Antibody Fv variants against an archaeal PadR domain protein

A protein surface crowded with charges is well solvated, so a binder has to replace the water it displaces with suitable partners while finding nonpolar surface to bury. The largely helical site on this target, an archaeal transcription regulator PadR N-terminal domain-containing protein, poses that problem with its mix of acidic, basic and aliphatic side chains.

Target sequence: MFVAMFVDIEHPHEHYKPYHHHPHHKDVEPPPLPPIRGLLSLAILCLIKQKPTYGSQVYQDLKEKFGLAAPRPLIYTLLRRLEKGGLVTSTWEIPESGPARRVYRITEEGLDILKDAAVKLREIIPLIEKIIKAIEEN

Starting Fv: VH: QVQLVQSGAEVKKPGASVKVSCKASGYTFTDFIIHWVRQAPGQGLEWMGRILPKSGITKYAPRLQDRVTMTRDTSTSTVYMELSSLRSEDTAVYYCARQERQSILYWGQGTTVTVSS VL: DVVMTQSPLSLPVTLGQPASISCKSSQSLLSINDYTLLNWFQQRPGQSPRRLIYEASKRSSGVPDRFSGSGSGTDFTLKISRVEAEDVGVYYCMQSLVSPKTFGQGTRLEIK

The two are predicted to dock like this:
Amino acid sequence: MFVAMFVDIEHPHEHYKPYHHHPHHKDVEPPPLPPIRGLLSLAILCLIKQKPTYGSQVYQDLKEKFGLAAPRPLIYTLLRRLEKGGLVTSTWEIPESGPARRVYRITEEGLDILKDAAVKLREIIPLIEKIIKAIEEN
Amino acid sequence: QVQLVQSGAEVKKPGASVKVSCKASGYTFTDFIIHWVRQAPGQGLEWMGRILPKSGITKYAPRLQDRVTMTRDTSTSTVYMELSSLRSEDTAVYYCARQERQSILYWGQGTTVTVSS
Amino acid sequence: DVVMTQSPLSLPVTLGQPASISCKSSQSLLSINDYTLLNWFQQRPGQSPRRLIYEASKRSSGVPDRFSGSGSGTDFTLKISRVEAEDVGVYYCMQSLVSPKTFGQGTRLEIK
């Protein structure tokens, strides 16, 4: 199980620059590894897909359901990016008791991202297993 | 300073294909959905589909689904729209446009595609 | 598909007078999150569309306050309180609730 790591994912292609990628070489390029911040965003989308949720609940559910301990400022930054990009929407709700809170709901595009991500992550699992095996040999 | 800059005008014969490019700048390319919208001469606006640049996932208008393909190149911050089996009724200005929340805010300058025999 | 119907399709207006454009949708545009996903665009001659209004009534940044949007459910209105020469063009409503996104037929505003 991966522990969430905080990295800048604004330029994910920079860690996917194959040293030997030239027009005439024959090597098969490995699939790009998903960024750690990208996995955190997917986990957040999963939580919001399951039920409408608010930011402090996302924090707790990441720990409980995924074992991910992410700083609250990072979670709110990711939620704002998801909303601006159209993957979630939010509204203010006033509960019967306690302060008003921002509740997030997933969009059609957010659901499309999750469906595609499941396919792509499943394709990476064999690569991860091969790397683990190689590390453990000798 | 969000900008969407499209490729130049094209003249095509019926039955050919056309591929229009839309280069994005001034923002994080992979964070925003890109739509394609066309406008036949003297006509209104028709939504063609959209692409999520981070994943490459598409959704197309049902009327065009069998002829349209949208792709992107994240290394150049560019989206592409390809329309095959062109007919004279595909003569139009083709726009790329960027989604903002649940709306469309930024538009490219448009690309004129003319289909004539 | 959600059908968007604009009226009038042609709107001649005297400079300085108000203008009003109607847009009706074939179904409610209220989202589950209580946003009304109706947008208005202006297309000046020879230009790309420009968003004027989103969420039925919210003005985009840089849009003059003489433009206002109203309505809910299926009935929407764009108003220009005092038409100026630069307002000549075609106005489109668009629903962004469901795919395919759909536009009204357009209303051509002209100075008479």
């Amino acid at each position: 199980m991966f522990v969430a790591m905080f990295v800048d994912i604004e330029h994910p292609h920079e860690h996917y620059k194959p040293y030997h990628h030239h027009p005439h070489h024959k090597d098969v390029e490995p699939p790009p590894l998903p960024p750690i911040r990208g996995l955190l965003s997917l986990a957040i989308l999963c939580l919001i897909k399951q039920k409408p949720t608010y930011g402090s609940q996302v924090y707790q559910d990441l720990k409980e359901k995924f074992g991910l301990a992410a700083p609250r400022p990072l979670i709110y930054t990711l939620l704002r990016r998801l909303e601006k990009g159209g993957l979630v929407t939010s509204t203010w709700e006033i509960p019967e008791s306690g302060p008003a809170r921002r509740v997030y709901r997933i969009t059609e595009e957010g659901l499309d991202i999750l469906k595609d991500a499941a396919v792509k992550l499943r394709e990476i699992i064999p690569l991860i297993e091969k790397i683990i095996k190689a590390i453990e040999e000798n | 300073q969000v900008q969407l800059v499209q490729s130049g005008a094209e003249v095509k014969k019926p039955g050919a294909s056309v591929k229009v490019s839309c280069k994005a700048s001034g923002y994080t390319f992979t964070d925003f959905i890109i739509h394609w919208v066309r406008q036949a001469p003297g006509q209104g606006l028709e939504w063609m589909g959209r692409i999520l640049p981070k994943s490459g996932i598409t959704k197309y208008a049902p009327r065009l689904q069998d002829r349209v393909t949208m792709t992107r190149d994240t290394s150049t911050s560019t989206v592409y729209m390809e329309l095959s089996s062109l007919r004279s009724e595909d003569t139009a200005v083709y726009y790329c446009a960027r989604q903002e929340r649940q709306s469309i805010l930024y538009w490219g300058q448009g690309t004129t595609v003319t289909v004539s025999s | 598909d959600v059908v968007m119907t604009q009226s009038p399709l042609s709107l001649p207006v005297t400079l300085g007078q108000p203008a009003s454009i109607s847009c009706k949708s074939s179904q409610s545009l209220l989202s589950i999150n209580d946003y009304t996903l109706l947008n208005w665009f202006q297309q000046r001659p020879g230009q790309s569309p420009r968003r004027l209004i989103y969420e039925a009534s919210k003005r985009s940044s840089g849009v003059p306050d003489r433009f206002s949007g109203s309505g809910s459910g299926t009935d929407f209105t764009l108003k220009i309180s005092r038409v100026e020469a630069e307002d000549v063009g075609v106005y489109y409503c668009m629903q962004s609730l469901v795919s395919p996104k759909t536009f009204g037929q357009g209303t051509r505003l002209e100075i008479k």

Binder residues carry the prefix VH or VL, and all others belong to the target. Numbering is sequential along each chain and follows no antibody scheme. All structures and effects on binding are computed from a model of the complex, not measured. Each mutant is built on and compared with the current lead, initially the starting Fv.

Mutant 1. VH R101I decreases predicted affinity sharply. In the current lead, this CDR-H3 arginine lies against target K84, and the two residues share a main-chain hydrogen bond. A β-branched isoleucine may disturb the loop shape behind that bond, but the mutant has no reliable modelled pose in which to check.

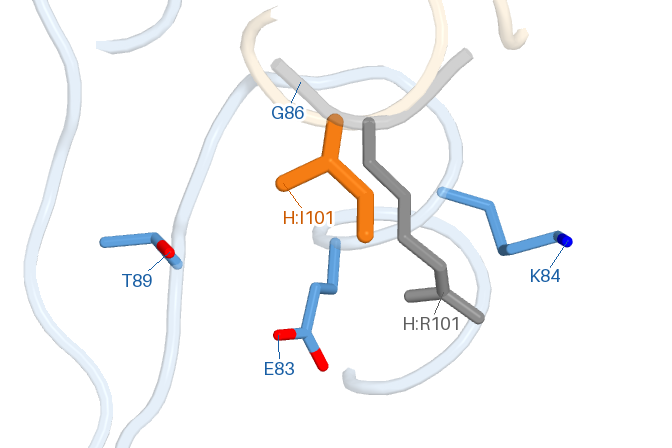
VH R101I near target E83, K84, G86 and T89, with the old side chain in gray, the new one in orange and target residues in blue. Only one of the repeated predictions is pictured each time, with dashes for its possible hydrogen bonds; only those that persist from model to model count as bonds in the text.

Mutant 2. With VH F32W, VH R101Y and VL Y35T together, predicted affinity decreases. Beforehand, VH F32 rests on target K84 and G85, VH R101 also engages K84, and VL Y35 hydrogen-bonds to the backbone of S90. The new contacts are uncertain, and the loss cannot be assigned to any one substitution.

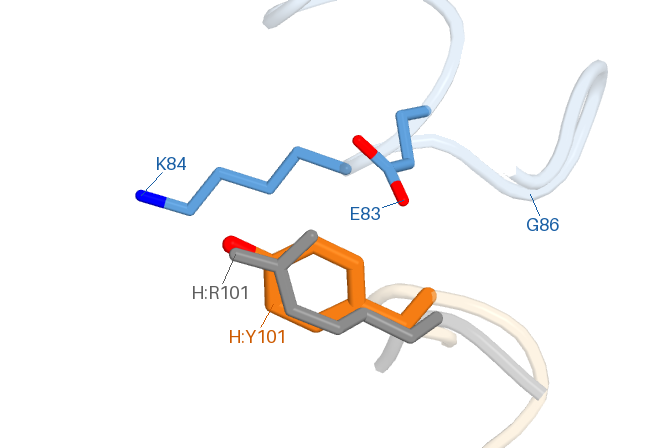
VH R101Y beside target E83, K84 and G86.

Mutant 3. Trimming the CDR-H3 arginine with VH R101A decreases predicted affinity. Alanine has the backbone atoms needed to bond with target K84, yet the Fv is no longer placed with confidence. The long arginine side chain therefore seems to contribute in this background, perhaps through its packing against K84.

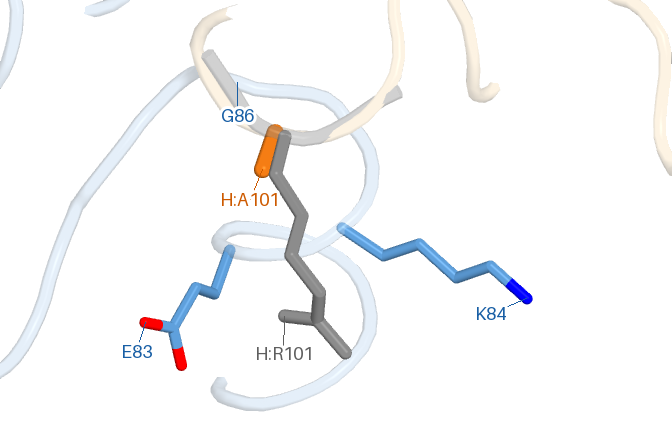
VH R101A with target E83, K84 and G86.

Mutant 4. VH T28I increases predicted affinity. The CDR-H1 threonine has no consistent partner, whereas isoleucine packs against target E14. The larger, nonpolar side chain plausibly buries some extra surface at the rim of the site. This mutant becomes the current lead.

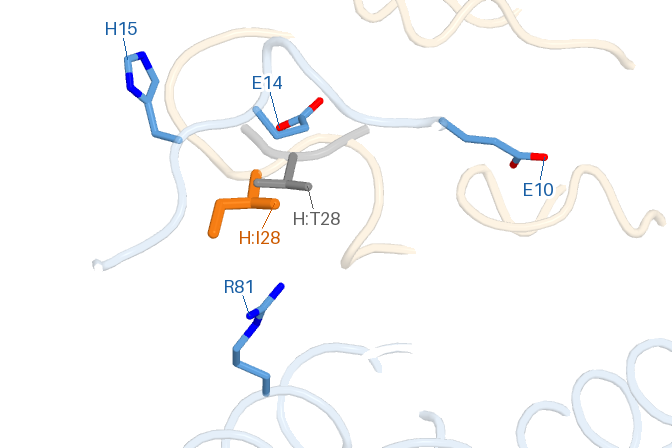
VH T28I among target E10, E14, H15 and R81.

Mutant 5. After VH I57R, predicted affinity decreases steeply. The CDR-H2 isoleucine sits against target I113 and D116, and no dependable pose emerges with arginine. Although nearby acids might seem to invite a positive charge, the result suggests that compact nonpolar packing matters more at this spot.

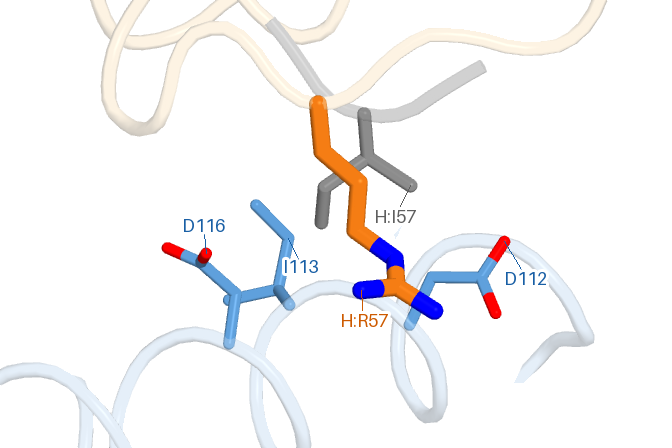
VH I57R near target D112, I113 and D116.

Mutant 6. The charge reversal VL K101E brings a large decrease in predicted affinity. This CDR-L3 lysine only grazes target E109, so lost contact alone explains little, and the mutant's placement is uncertain. Repulsion between the new carboxylate and target E108 and E109 is a likely cause.

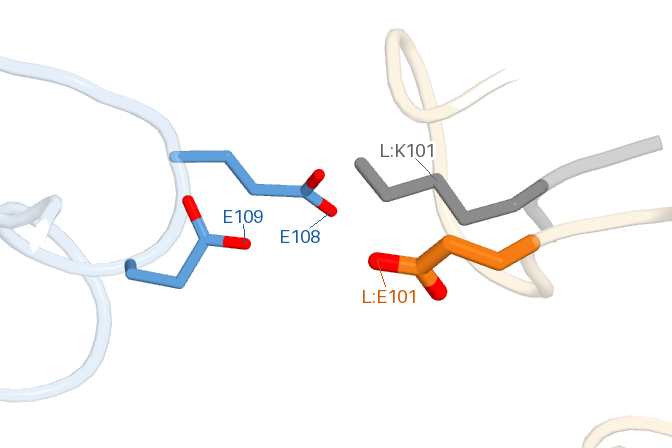
VL K101E beside target E108 and E109.

Mutant 7. When VH F29R, VH T30R and VH R101T are combined, predicted affinity decreases greatly. The two original CDR-H1 residues merely brush target E14, while VH R101 bonds to K84. No trustworthy pose results. The loss is consistent with mutants 1 and 3, though the added arginines may share responsibility.

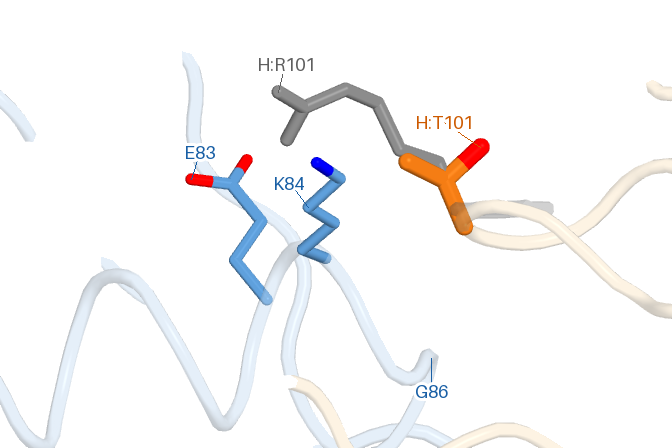
VH R101T near target E83, K84 and G86, with the mutant laid onto the earlier design's pose.

Mutant 8. VH D31W strongly decreases predicted affinity. The CDR-H1 aspartate forms a salt bridge with target R81, which a bulky, neutral indole cannot reproduce. Loss of that charge pair, crowding or both could be responsible, as the model leaves the tryptophan's contacts unsettled.

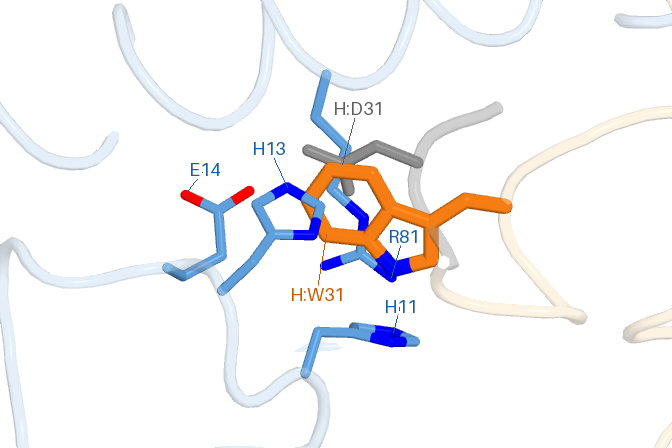
VH D31W among target H11, H13, E14 and R81.

Mutant 9. For VH T30L, VH R50Y and VL N33W together, predicted affinity decreases by a wide margin. VH T30 makes little contact, but VH R50 forms salt bridges with target E109 and D112, and VL N33 hydrogen-bonds to T89 and R105. Disrupting polar anchors on both chains may be why no convincing pose remains, although their separate costs are unknown.

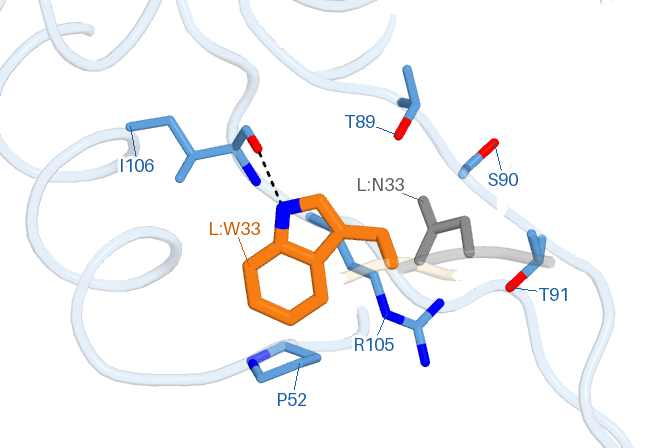
VL N33W near target T89, S90, T91 and R105.

Mutant 10. With VH K54L, predicted affinity increases sharply. The CDR-H2 lysine has no stable contact, and leucine only skims target M5, too little to explain so large a gain. One possibility is that removing an unpaired charge makes the loop easier to desolvate. The substitution joins VH T28I in the current lead.

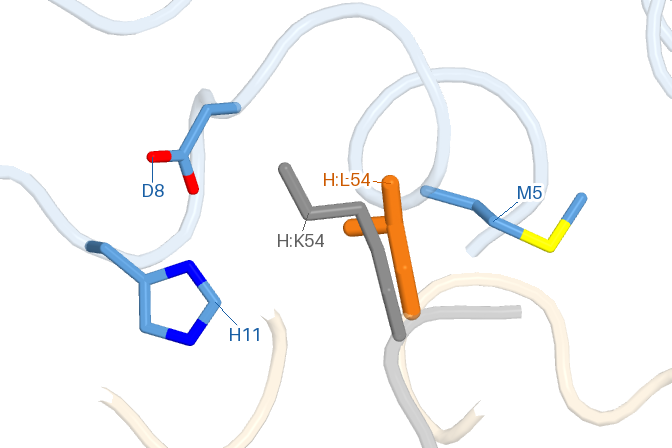
VH K54L beside target M5, D8 and H11.

Mutant 11. VL N33L causes a steep decrease in predicted affinity. The CDR-L1 asparagine both packs against and hydrogen-bonds to target T89 and R105, whereas the leucine mutant cannot be positioned reliably. Leucine is similar in shape but lacks the amide, which points to the hydrogen bonds as the important feature.

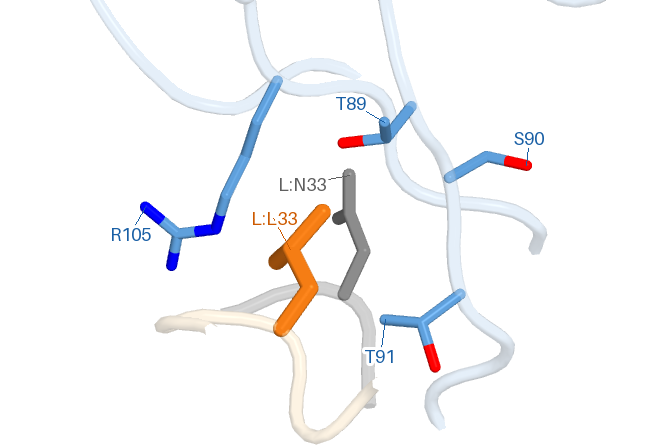
VL N33L with target T89, S90, T91 and R105.

Mutant 12. Combining VH S55F, VH R101G and VL D34G increases predicted affinity. At VH 55 in CDR-H2, a backbone hydrogen bond to target K120 gives way to phenylalanine packing on P35, G38, L39 and L42, a nonpolar patch well suited to an aromatic ring. VH G101 keeps the main-chain bond to K84 without the arginine's packing, and VL 34 has no persistent contact before or after. The pose shifts, so that VH I28 and VH D31 pack against R81 and VH I33 reaches I113. In exchange, VH L52 leaves E109, VH I57 leaves D112, and VH K59 loses its salt bridge with E108. This comparison does not separate the three substitutions, and all pass into the current lead.

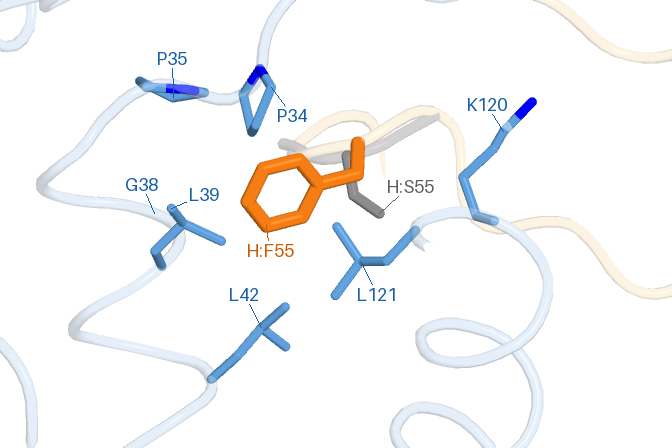
VH S55F near target P35, G38, L39, L42 and K120, with the old binder laid onto the new pose.

Mutant 13. The reversion VH I28T leaves predicted affinity about the same. Isoleucine lies against target R81 in the shifted pose, and threonine hardly reaches it. That rim contact appears dispensable here, so the benefit seen in mutant 4 seems to depend on the background. The current lead keeps isoleucine.

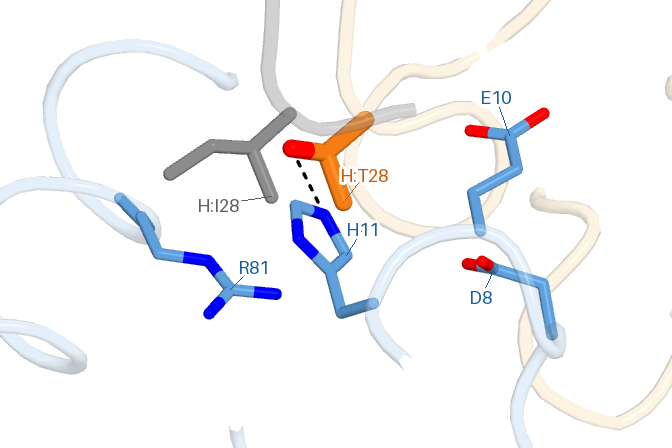
VH I28T among target D8, E10, H11 and R81.

Mutant 14. With the reversion VH F55S, predicted affinity decreases greatly. Packing on target P35, G38, L39 and L42 disappears, the backbone bond to K120 returns, and the contact changes that accompany the shift in mutant 12 are reversed. Since both new glycines remain, this isolates VH F55 as a major contributor and the likely cause of the shifted pose.

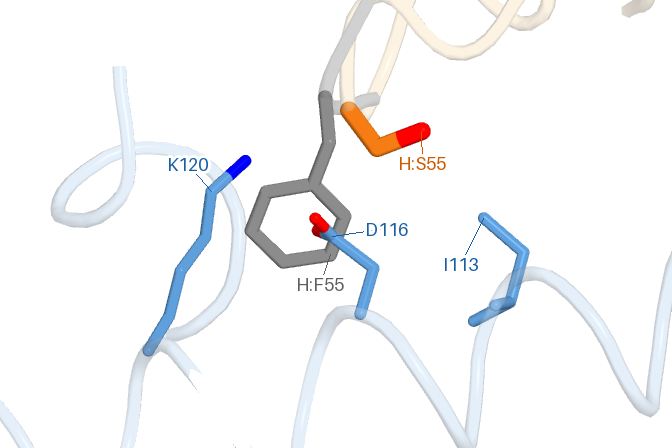
VH F55S near target I113, D116 and K120, with the old binder laid onto the new pose.

Mutant 15. VH T30Y, VH R50Y and VL N33V jointly decrease predicted affinity. In the current lead, VH R50 pairs with target E109, D112 and D116 and leans on I113, but tyrosine only hydrogen-bonds to and packs against E109. VL V33 contacts T89, R105 and T107 without the asparagine's bond to the I106 backbone, and VH Y30 gives up a faint contact with R81. The pose also moves, adding packing between VH E100 and K84 but parting VH I33 from I113, VH K59 from D112 and VH Q99 from E109. Poorer charge pairing is a plausible cause, though no substitution is isolated.

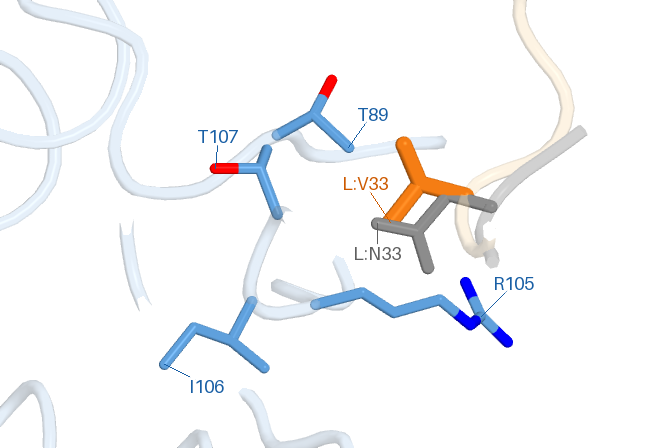
VL N33V beside target T89, R105, I106 and T107.

Mutant 16. After VH F32N, predicted affinity is essentially unchanged. The CDR-H1 phenylalanine covers target K84 and G85, while asparagine makes only glancing contact with them. The ring evidently adds little in this pose, a reminder that a visible contact need not be an important one. Phenylalanine stays in the current lead.

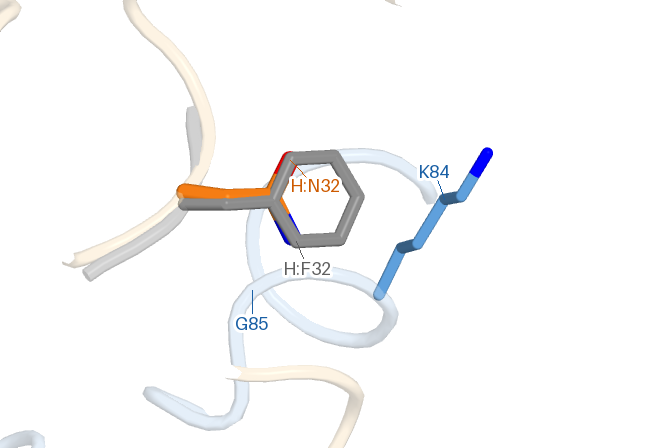
VH F32N with target K84 and G85.

Mutant 17. The set VH L52G, VL S31K and VL K101H produces a large decrease in predicted affinity. Before the change, VH L52 rests on target I113, VL S31 lightly touches E108, and VL K101 forms a salt bridge with E109. Glycine removes the nonpolar side chain, and a mostly neutral histidine is a poor partner for glutamate. Either could matter, but the mutant yields no firm pose and the effects cannot be separated.

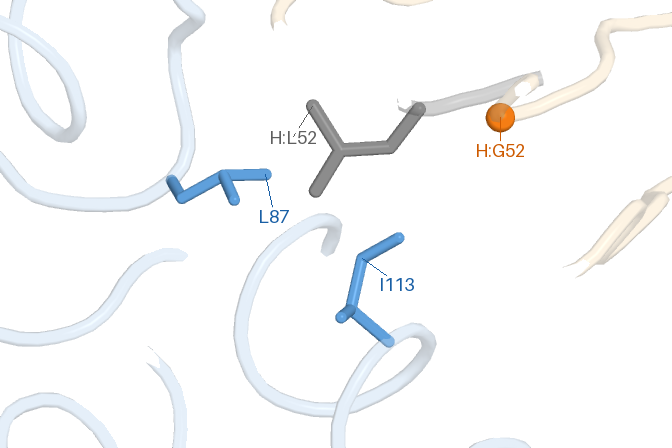
VH L52G near target L87 and I113.

The best design overall is mutant 12, which carries VH T28I, VH K54L, VH S55F, VH R101G and VL D34G. Its predicted affinity is far higher than that of the starting Fv, and its interface is modelled with confidence.

Final Fv: VH: QVQLVQSGAEVKKPGASVKVSCKASGYIFTDFIIHWVRQAPGQGLEWMGRILPLFGITKYAPRLQDRVTMTRDTSTSTVYMELSSLRSEDTAVYYCARQEGQSILYWGQGTTVTVSS VL: DVVMTQSPLSLPVTLGQPASISCKSSQSLLSINGYTLLNWFQQRPGQSPRRLIYEASKRSSGVPDRFSGSGSGTDFTLKISRVEAEDVGVYYCMQSLVSPKTFGQGTRLEIK

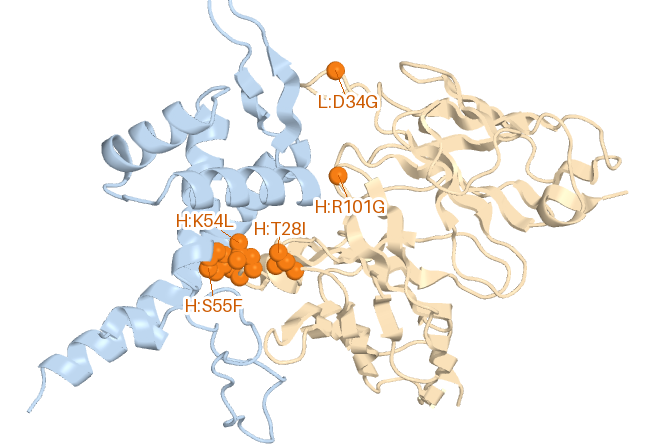
The whole final complex, with the target in pale blue, the binder in pale orange and side chains that differ from the start as orange spheres.

Against this target, the predictions favor nonpolar side chains in CDR-H2. The clearest case is an aromatic ring at VH 55, covering target P35, G38, L39 and L42. Leucine is preferred to lysine at VH 54 and rests on G38 in the final pose, while aliphatic residues at VH 33, VH 52 and VH 57 gather around I113.

Around that packing, the predictions favor matched charges and hydrogen bonds. VH R50, VH K59 and VL K101 supply positive charge to the acidic stretch of E109, D112 and D116, and VH D31 pairs with R81. A small amide suits VL 33, beside R105 and I106. VH 101 holds K84 through its backbone, with arginine preferred to alanine or isoleucine in the starting pose and glycine accommodated alongside VH F55. VH 28 and VH 32 each tolerate a smaller polar residue in the final design. The changes to avoid, on these predictions, are an acid at VL 101, arginine at VH 57, a bulky neutral residue at VH 31, a nonpolar replacement at VL 33 and a return to serine at VH 55.